# Redesigning a nanobody against a Bacillaceae sigma factor

The target was a sigma factor from Bacillaceae, or possibly one domain of it. Sigma factors direct bacterial RNA polymerase to promoters.

Target sequence: MDLDEAYRLYVNDLYRYLYSLSKSHFTAEDLVQESYYKAFLYMEDYEIKNIKTWLFKVAYHAFIDWQRRISGWCFMKRR

Starting nanobody: EVQLVESGGGVVQPGGSLRLSCVASRITYRIGLMAWYRQTPGNQRDWLATILRRGRAFYADSVKGRFTVSRDNAKNTVYLQMNSLRPEDTALYYCRDLLRGYWGQGTLVTVSS

Predicted structure:
């Protein structure tokens, strides 16, 4: 399965998942784009056997990293 | 049907600059995750830069510091500013919607004295 096919099949589900986590249209859209960009980079050198599972795992980690940036940024600014 | 249209290519001397544009033909289509590629004869298309919808950008090492990708979402347009051009930058330059897989038709850049 190539990236274009994976986009057509899974982008809406991935968006809904990330929106359910972030509660933000803009955050969910950015994290979807980041996840597919990471898949694009990875697939230049490697094969992904289950691209749906891979994308959702990467998307979750991207969301966690986003949360840390917001929490750490606010925490650092108070000092 | 969406068409991506590149423009701004031309002939320029080494050390010169060019600004490429890529606009989507359909008003209801909003550009998303966009990239620039280039291709020389007999070779596959080489990735140059990617820009996220909110402006975060990534670059290939070969163009980092010389090329800058930007976007104007109100104009549904992505730009590639190319500075300090070299003969090896001579190529067809393409924009691409990475999420949907659309390609433009290309704009030719020739760097020659």
């Amino acid at each position: 399965m190539d990236l274009d096919e994976a986009y057509r099949l899974y982008v809406n589900d991935l968006y809904r998942y990330l929106y359910s986590l972030s509660k933000s249209h803009f955050t969910a859209e950015d994290l979807v784009q980041e996840s597919y960009y990471k898949a694009f980079l990875y697939m230049e050198d490697y094969e992904i056997k289950n691209i749906k599972t891979w994308l959702f795992k990467v998307a979750y980690h991207a969301f966690i990293d986003w949360q840390r940036r917001i929490s750490g940024w606010c925490f650092m600014k108070r000092r | 049907e969406v068409q991506l249209v590149e423009s701004g290519g031309g002939v320029v001397q080494p050390g010169g600059s060019l600004r490429l544009s890529c606009v989507a033909s359909r008003i209801t289509y909003r550009i998303g995750l966009m990239a620039w590629y280039r291709q020389t004869p007999g070779n596959q298309r080489d990735w140059l830069a990617t820009i996220l919808r909110r402006g975060r950008a990534f670059y290939a090492d070969s163009v980092k510091g010389r090329f800058t990708v930007s976007r104007d979402n109100a104009k549904n347009t992505v730009y590639l500013q190319m500075n300090s051009l070299r003969p090896e930058d001579t190529a067809l330059y393409y924009c691409r919607d990475l999420l949907r897989g659309y390609w433009g038709q290309g704009t030719l850049v020739t760097v020659s004295s």

The starting design, a 113-residue VHH, could not be placed on the target with any confidence. Every structure and effect on binding described here came from computation, not experiment.

A script chose the changes, and each variant was built on and compared with the incumbent, the best design up to that point. Residues are numbered sequentially along each chain, not by an antibody scheme. Changes always refer to the nanobody.

## 1. F58D/L99I

In silico, F58D/L99I raised affinity greatly. The nanobody now had a well-defined pose. In CDR2, D58 hydrogen-bonded to target Y37. In CDR3, I99 packed against target Y7 and Y36 and made a backbone-to-backbone hydrogen bond with target D4.

A branched hydrocarbon suits such aromatic neighbours, but neither change could be credited separately. This variant became the incumbent.

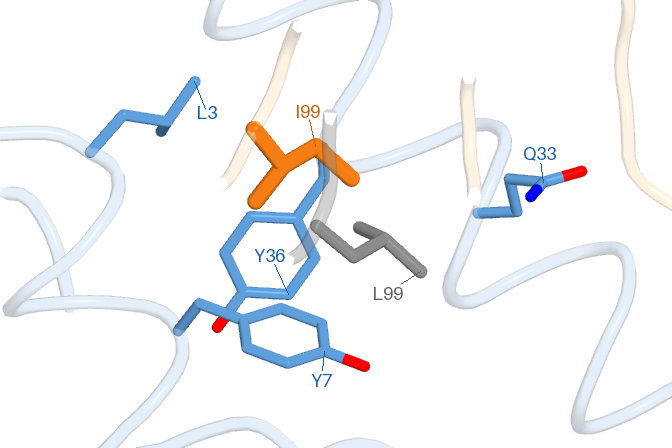
L99I with the old side chain in gray, the new one in orange, and target L3, Y7, Q33 and Y36 in blue. In every panel, a dashed line is a polar contact in that particular model; only those that persist from model to model count as bonds in the text.

## 2. R100P

The sequence containing R100P was predicted to bind more tightly. In CDR3, R100 had packed on target D4 and Y7 and formed a salt bridge with D4, but it also lay near the positive charge of target R8. Proline kept only the Y7 contact.

Elsewhere, binder G32 gained a backbone hydrogen bond to target Q33, binder R56 paired with target E34, and I99 reached target F40 while losing its backbone bond to D4. Removing the repulsion and stiffening the loop may have outweighed the lost salt bridge. R100P was carried forward.

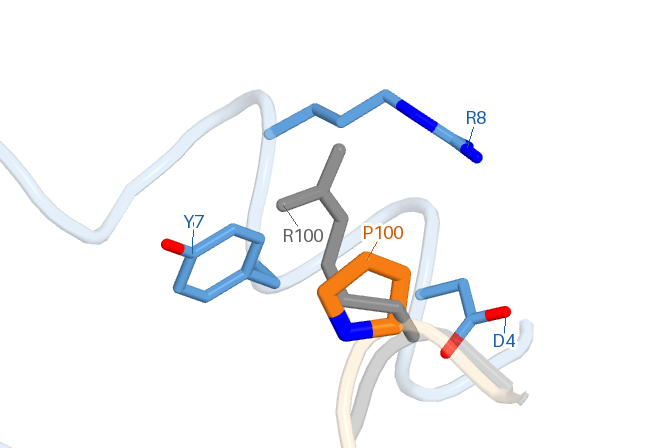
R100P beside target D4, Y7 and R8.

## 3. G32A/L33M

Predicted affinity for the G32A/L33M variant fell sharply. Locally, these CDR1 changes looked harmless. A32 kept the backbone bond to target Q33, while M33 retained leucine's packing on target Q33 and Y37 and added Y36.

The salt bridge from binder R56 to target E34 disappeared, though that hardly explained so large a drop. The incumbent stayed.

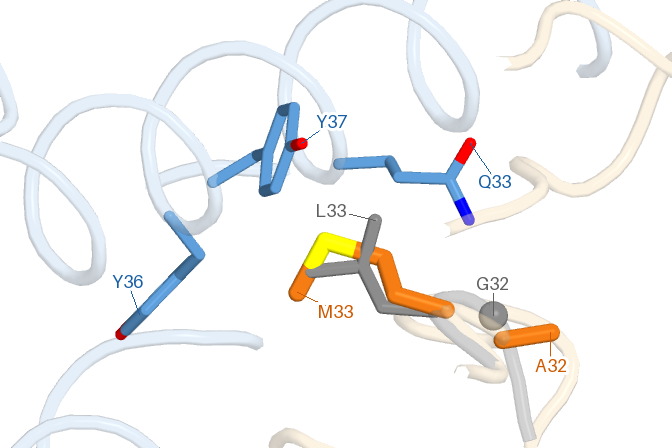
G32A and L33M with target Q33, Y36 and Y37.

## 4. P100Y

According to the model, P100Y likely diminished binding severely. Proline had rested against target Y7, whereas the tyrosine variant could not be placed reliably. Two aromatic rings can stack well, but this CDR3 position may have needed proline's compact shape or its restraint on the backbone. P100 was retained.

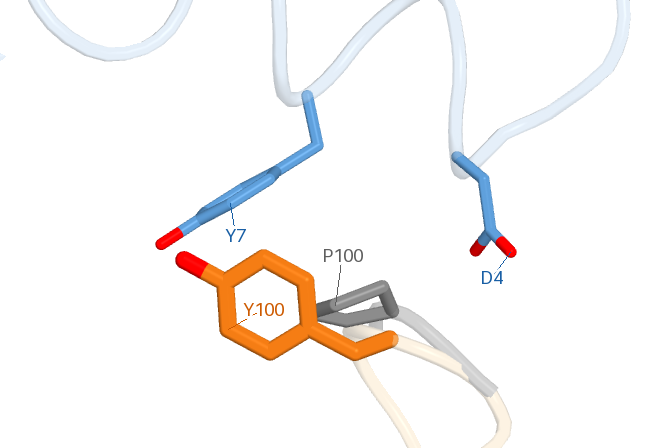
P100Y near target D4 and Y7, with the variant laid onto the earlier design's pose.

## 5. T50A/L52M

For T50A/L52M, the computed result was a major setback. In CDR2, alanine still touched target Y37, as threonine had. Methionine kept leucine's contact with Y37 but exchanged target Q33 for E34.

Farther away, binder G32 lost its bond to Q33, I99 left target F40, and P100 left target Y7. Reshaping CDR2 seemed to have loosened the other loops, and both changes were discarded.

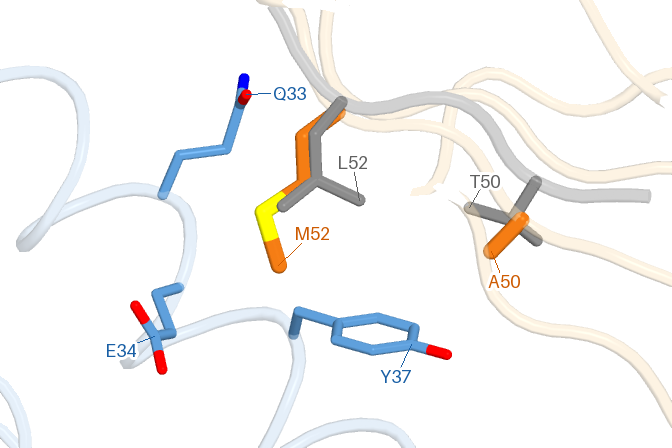
T50A and L52M beside target Q33, E34 and Y37.

## 6. G32Q/T50M

In silico, G32Q/T50M lowered affinity steeply. Binder G32 had bonded to target Q33 through its backbone and T50 had packed on target Y37, but the variant had no dependable pose. Both changes added bulk close to the target helix, so crowding was a plausible cause, at either position. The incumbent held.

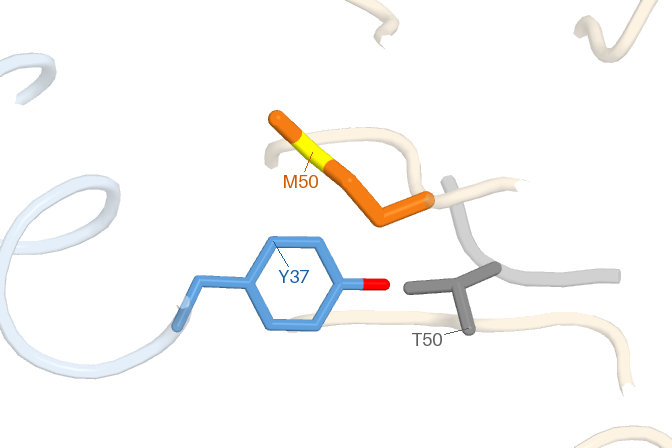
T50M next to target Y37.

## 7. G32E/L52I

The sequence containing G32E/L52I bound much more loosely in the model. E32 gave up glycine's backbone bond, instead packing on target Q33 and hydrogen-bonding to target Y7. I52 kept leucine's contact with Q33 but touched target D30 in place of Y37. Binder R30 also gained a salt bridge with target E29.

CDR3 was disturbed, however. I99 lost target F40, P100 moved from target Y7 to D4, and G101 lost its backbone bond to D4. The new polar contacts apparently did not compensate, and the pair was dropped.

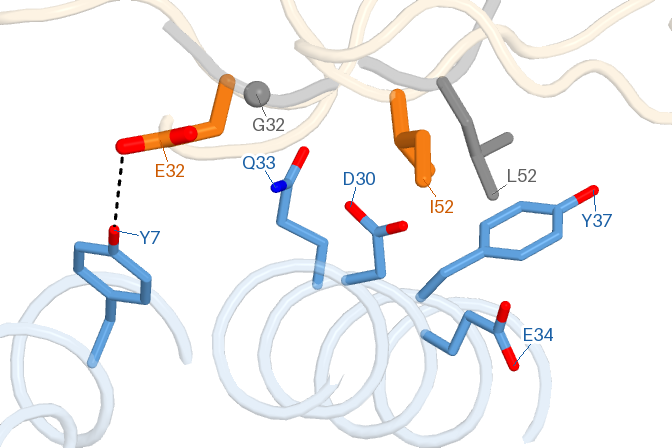
G32E and L52I among target Y7, D30, Q33, E34 and Y37.

## 8. T50G/R56F

Predicted affinity for the T50G/R56F variant went far down, and its placement became uncertain. Glycine removed the side chain that had packed on target Y37, and phenylalanine could not replace arginine's salt bridge with target E34. Either loss in CDR2 might have been responsible. Neither change was kept.

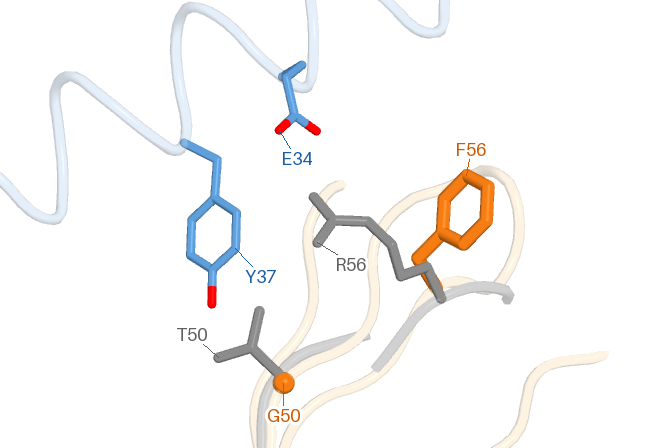
T50G and R56F near target E34 and Y37, with the variant laid onto the earlier design's pose.

## 9. D58F

From what the model said, D58F likely diminished binding. Restoring the original phenylalanine traded a hydrogen bond to target Y37 for packing on Y37 and E34, and the pose shifted. Binder L33 gained target Y36, and framework W47 gained target Y37.

Meanwhile, binder G32 lost its bond to target Q33, L52 lost target Y37, I99 lost target L3, and R56 came near the like-charged target R69. In this background, the ring's packing seemed not to repay the rearrangement. The incumbent kept D58.

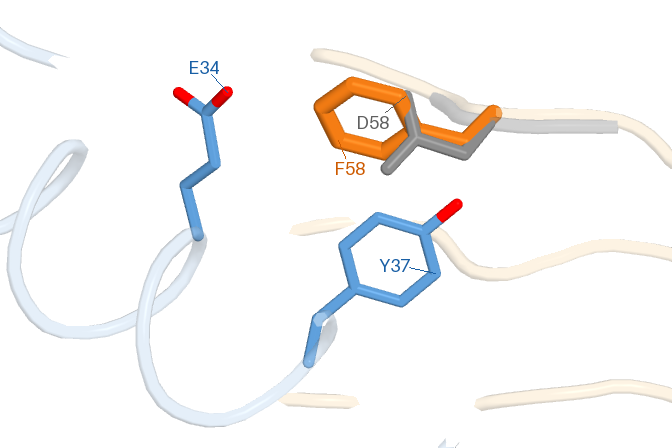
D58F beside target E34 and Y37, with the old binder laid onto the new pose.

## 10. L33Y/I99G

L33Y/I99G amounted to a large predicted setback, with no trustworthy pose. Binder L33 had fitted against target Q33 and Y37, where tyrosine may have been too big. I99 had packed on target L3, Y7, Y36 and F40, a greasy patch that glycine has no side chain to fill. The two effects could not be separated, and both changes were rejected.

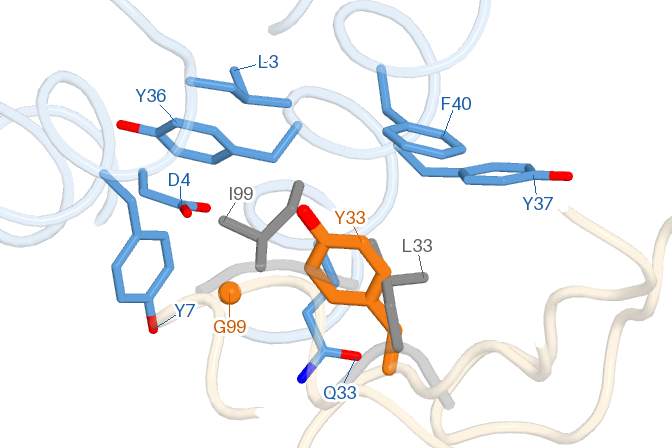
L33Y and I99G with target L3, D4, Y7, Q33, Y36, Y37 and F40.

## 11. I99R/G101Y

In silico, I99R/G101Y weakened binding considerably. The model could no longer settle on a pose. Arginine brought a charge to the position that had faced the target's hydrophobic patch, and tyrosine added a ring where glycine's backbone had bonded to target D4. Either could plausibly have unseated CDR3, so the incumbent's loop was left as it was.

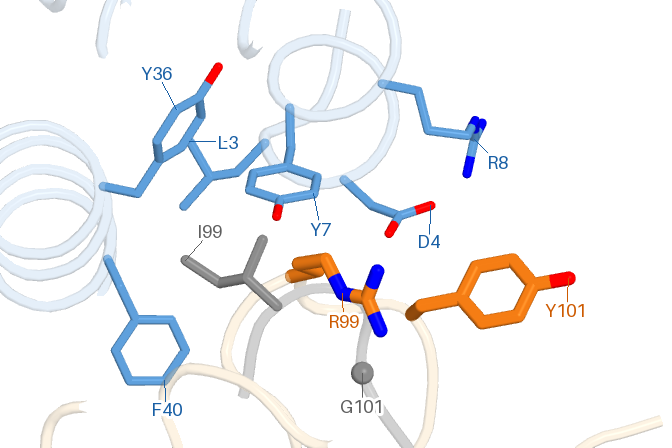
I99R and G101Y near target L3, D4, Y7, R8, Y36 and F40.

## 12. L52R/R96S

The sequence containing L52R/R96S was expected to bind far more loosely. R52 preserved leucine's packing on target Q33 and Y37 and formed a salt bridge with target E34. Binder R56 lost its own bridge to E34, so the pairing merely changed hands.

In CDR3, R96 had packed on target F40, while the short, polar serine made no lasting contact. Uncovering that ring may have contributed to the drop. The variant was set aside.

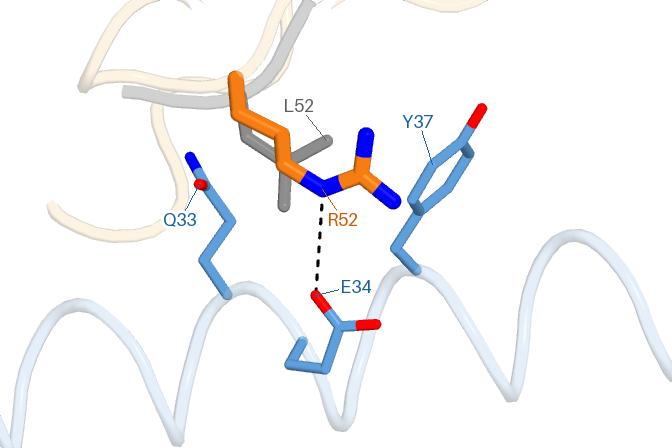
L52R beside target Q33, E34 and Y37.

## 13. R96L/I99V

Predicted affinity for the R96L/I99V variant dropped heavily. L96 did not maintain arginine's contact with target F40. Valine, a carbon shorter than isoleucine, still touched target L3 and Y7 but no longer reached Y36 or F40. Binder P100 picked up target D4, while G101 lost its backbone bond to it.

With both side chains withdrawn from F40, the aromatic patch was probably too poorly covered. The incumbent remained.

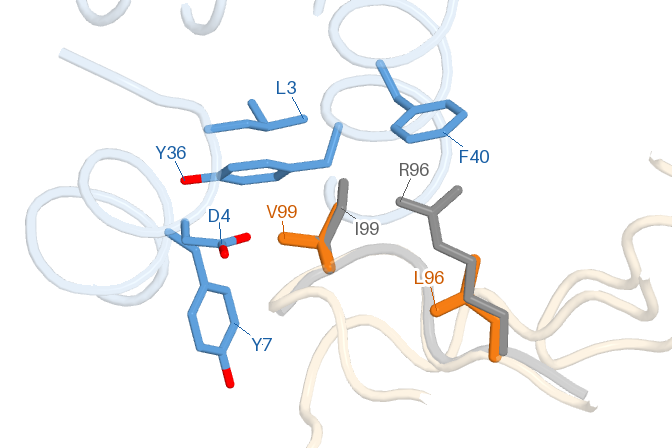
R96L and I99V with target L3, D4, Y7, Y36 and F40.

## 14. L33N/R53F

By the model's account, L33N/R53F likely cost a great deal of binding, and no reliable pose emerged. Asparagine put a polar amide where leucine had packed on target Q33 and Y37. R53 had bonded to Q33 through its backbone, which phenylalanine could do in principle, but the change also removed a positive charge near an acidic stretch of the target. Both changes were dropped, with the blame unresolved.

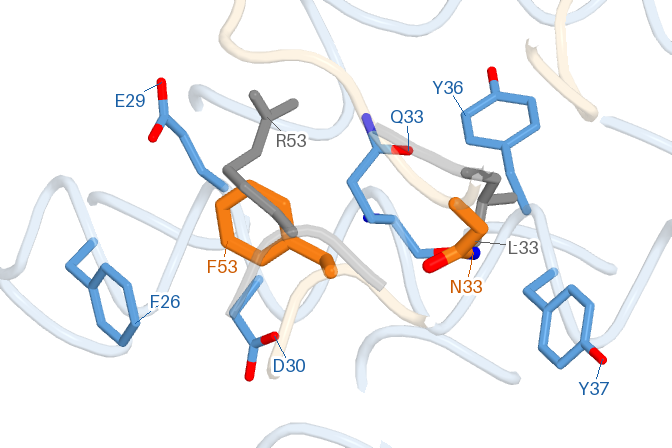
L33N and R53F near target F26, E29, D30, Q33, Y36 and Y37.

## 15. L33Q

The computed verdict on L33Q was a severe setback. This change alone left the nanobody without a convincing pose. Glutamine is not far from leucine in size, but its amide is costly to bury without hydrogen-bond partners. The surface formed by target Q33 and Y37 appeared to prefer a compact hydrocarbon, and L33 stayed.

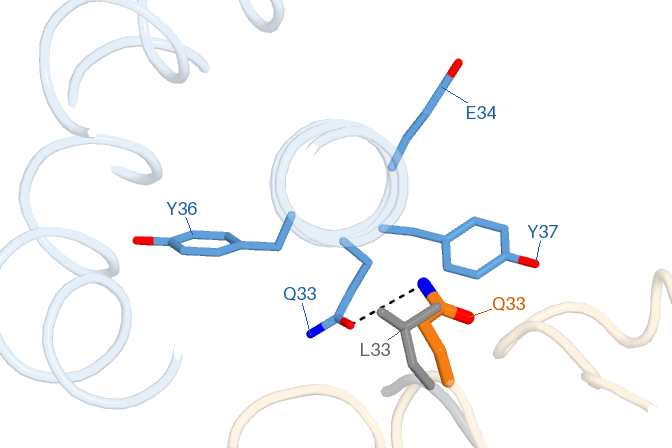
L33Q beside target Q33, E34, Y36 and Y37.

## 16. I99L/P100Y

In silico, I99L/P100Y reduced affinity drastically. With no secure pose, neither isoleucine's hydrophobic packing nor proline's contact with target Y7 had an identifiable replacement. P100Y had already done similar damage alone, so this variant said little about leucine versus isoleucine at position 99. The incumbent was unchanged.

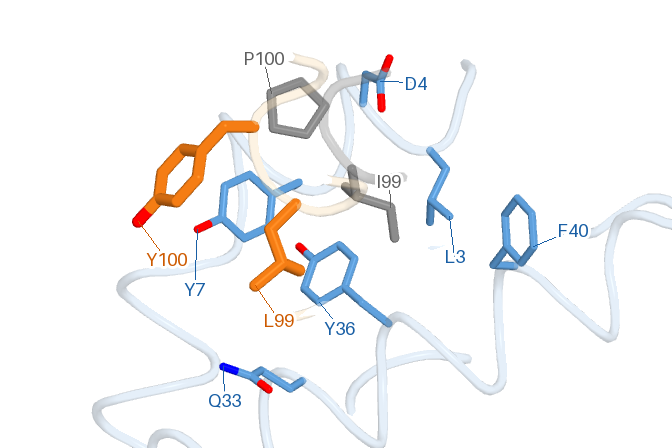
I99L and P100Y with target L3, D4, Y7, Q33, Y36 and F40.

## 17. D58F/R96L

The sequence containing D58F/R96L was predicted to bind more tightly. F58 again replaced the hydrogen bond to target Y37 with packing on E34 and Y37, and this time L96 took over arginine's contact with target F40.

The framework joined in: binder W47 packed on target Y37, and the binder's own Y37 packed against and hydrogen-bonded to target E44. Binder G32 lost its bond to target Q33, L52 lost target Y37, and I99 lost target F40.

Since D58F alone had fared worse than the same incumbent, R96L made the difference in the F58 background. Leucine may have offered F40 a better nonpolar partner, though its failure to make contact in variant 13 suggested that this depended on its surroundings. Both changes were kept.

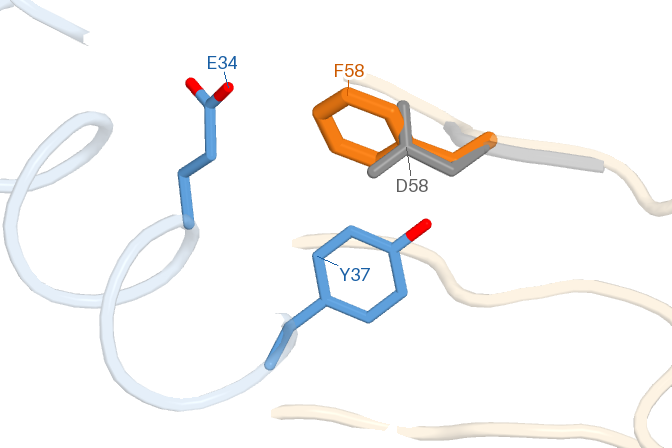
D58F beside target E34 and Y37, with the old binder laid onto the new pose.

## What this target wants from a binder

Variant 17 was the best design overall, with a confidently modelled interface and far stronger predicted binding than the start. Position 58 had returned to phenylalanine, leaving R96L/L99I/R100P as the net changes.

Final nanobody: EVQLVESGGGVVQPGGSLRLSCVASRITYRIGLMAWYRQTPGNQRDWLATILRRGRAFYADSVKGRFTVSRDNAKNTVYLQMNSLRPEDTALYYCLDLIPGYWGQGTLVTVSS

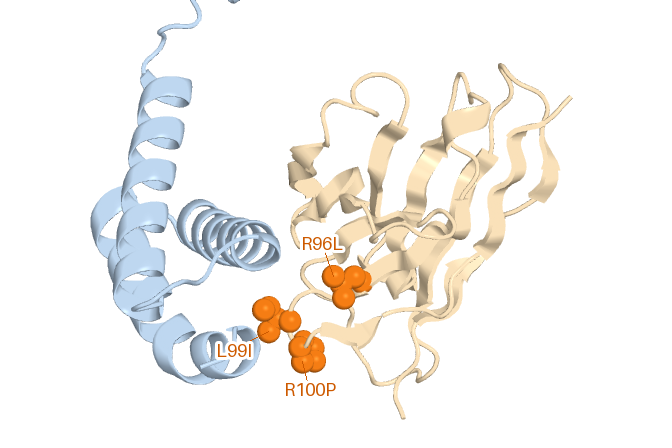
The whole final complex, with the target in pale blue, the binder in pale orange, and side chains that differ from the start as orange spheres.

The predictions favored nonpolar cover for the aromatic residues on the target's helices. Target Y37 was central, surrounded by binder L33, W47, T50, F58 and L98. Target F40 met binder L96, L98 and Y37, while I99 covered target L3 and Y7. Proline was the preferred residue among those tried at position 100, where arginine had sat near target R8.

Along the acidic edge, the modelled interface relied on positive charge from CDR2. Binder R53, R54 and R56 paired with target E29, D30 and E34 respectively, although R56 remained close to target R69. Binder L52 packed against target D30, Q33 and E34, and framework Y37 supplied a hydrogen bond to target E44.

The clearest things to avoid, on these predictions, were glutamine at position 33 and tyrosine at position 100. Variants that enlarged G32, replaced T50 or L52, or made I99 smaller or charged also fared badly, but always with a second change present. Extra salt bridges did not rescue variants that lost aromatic packing, and the model favored F58 over D58 only when L96 came with it.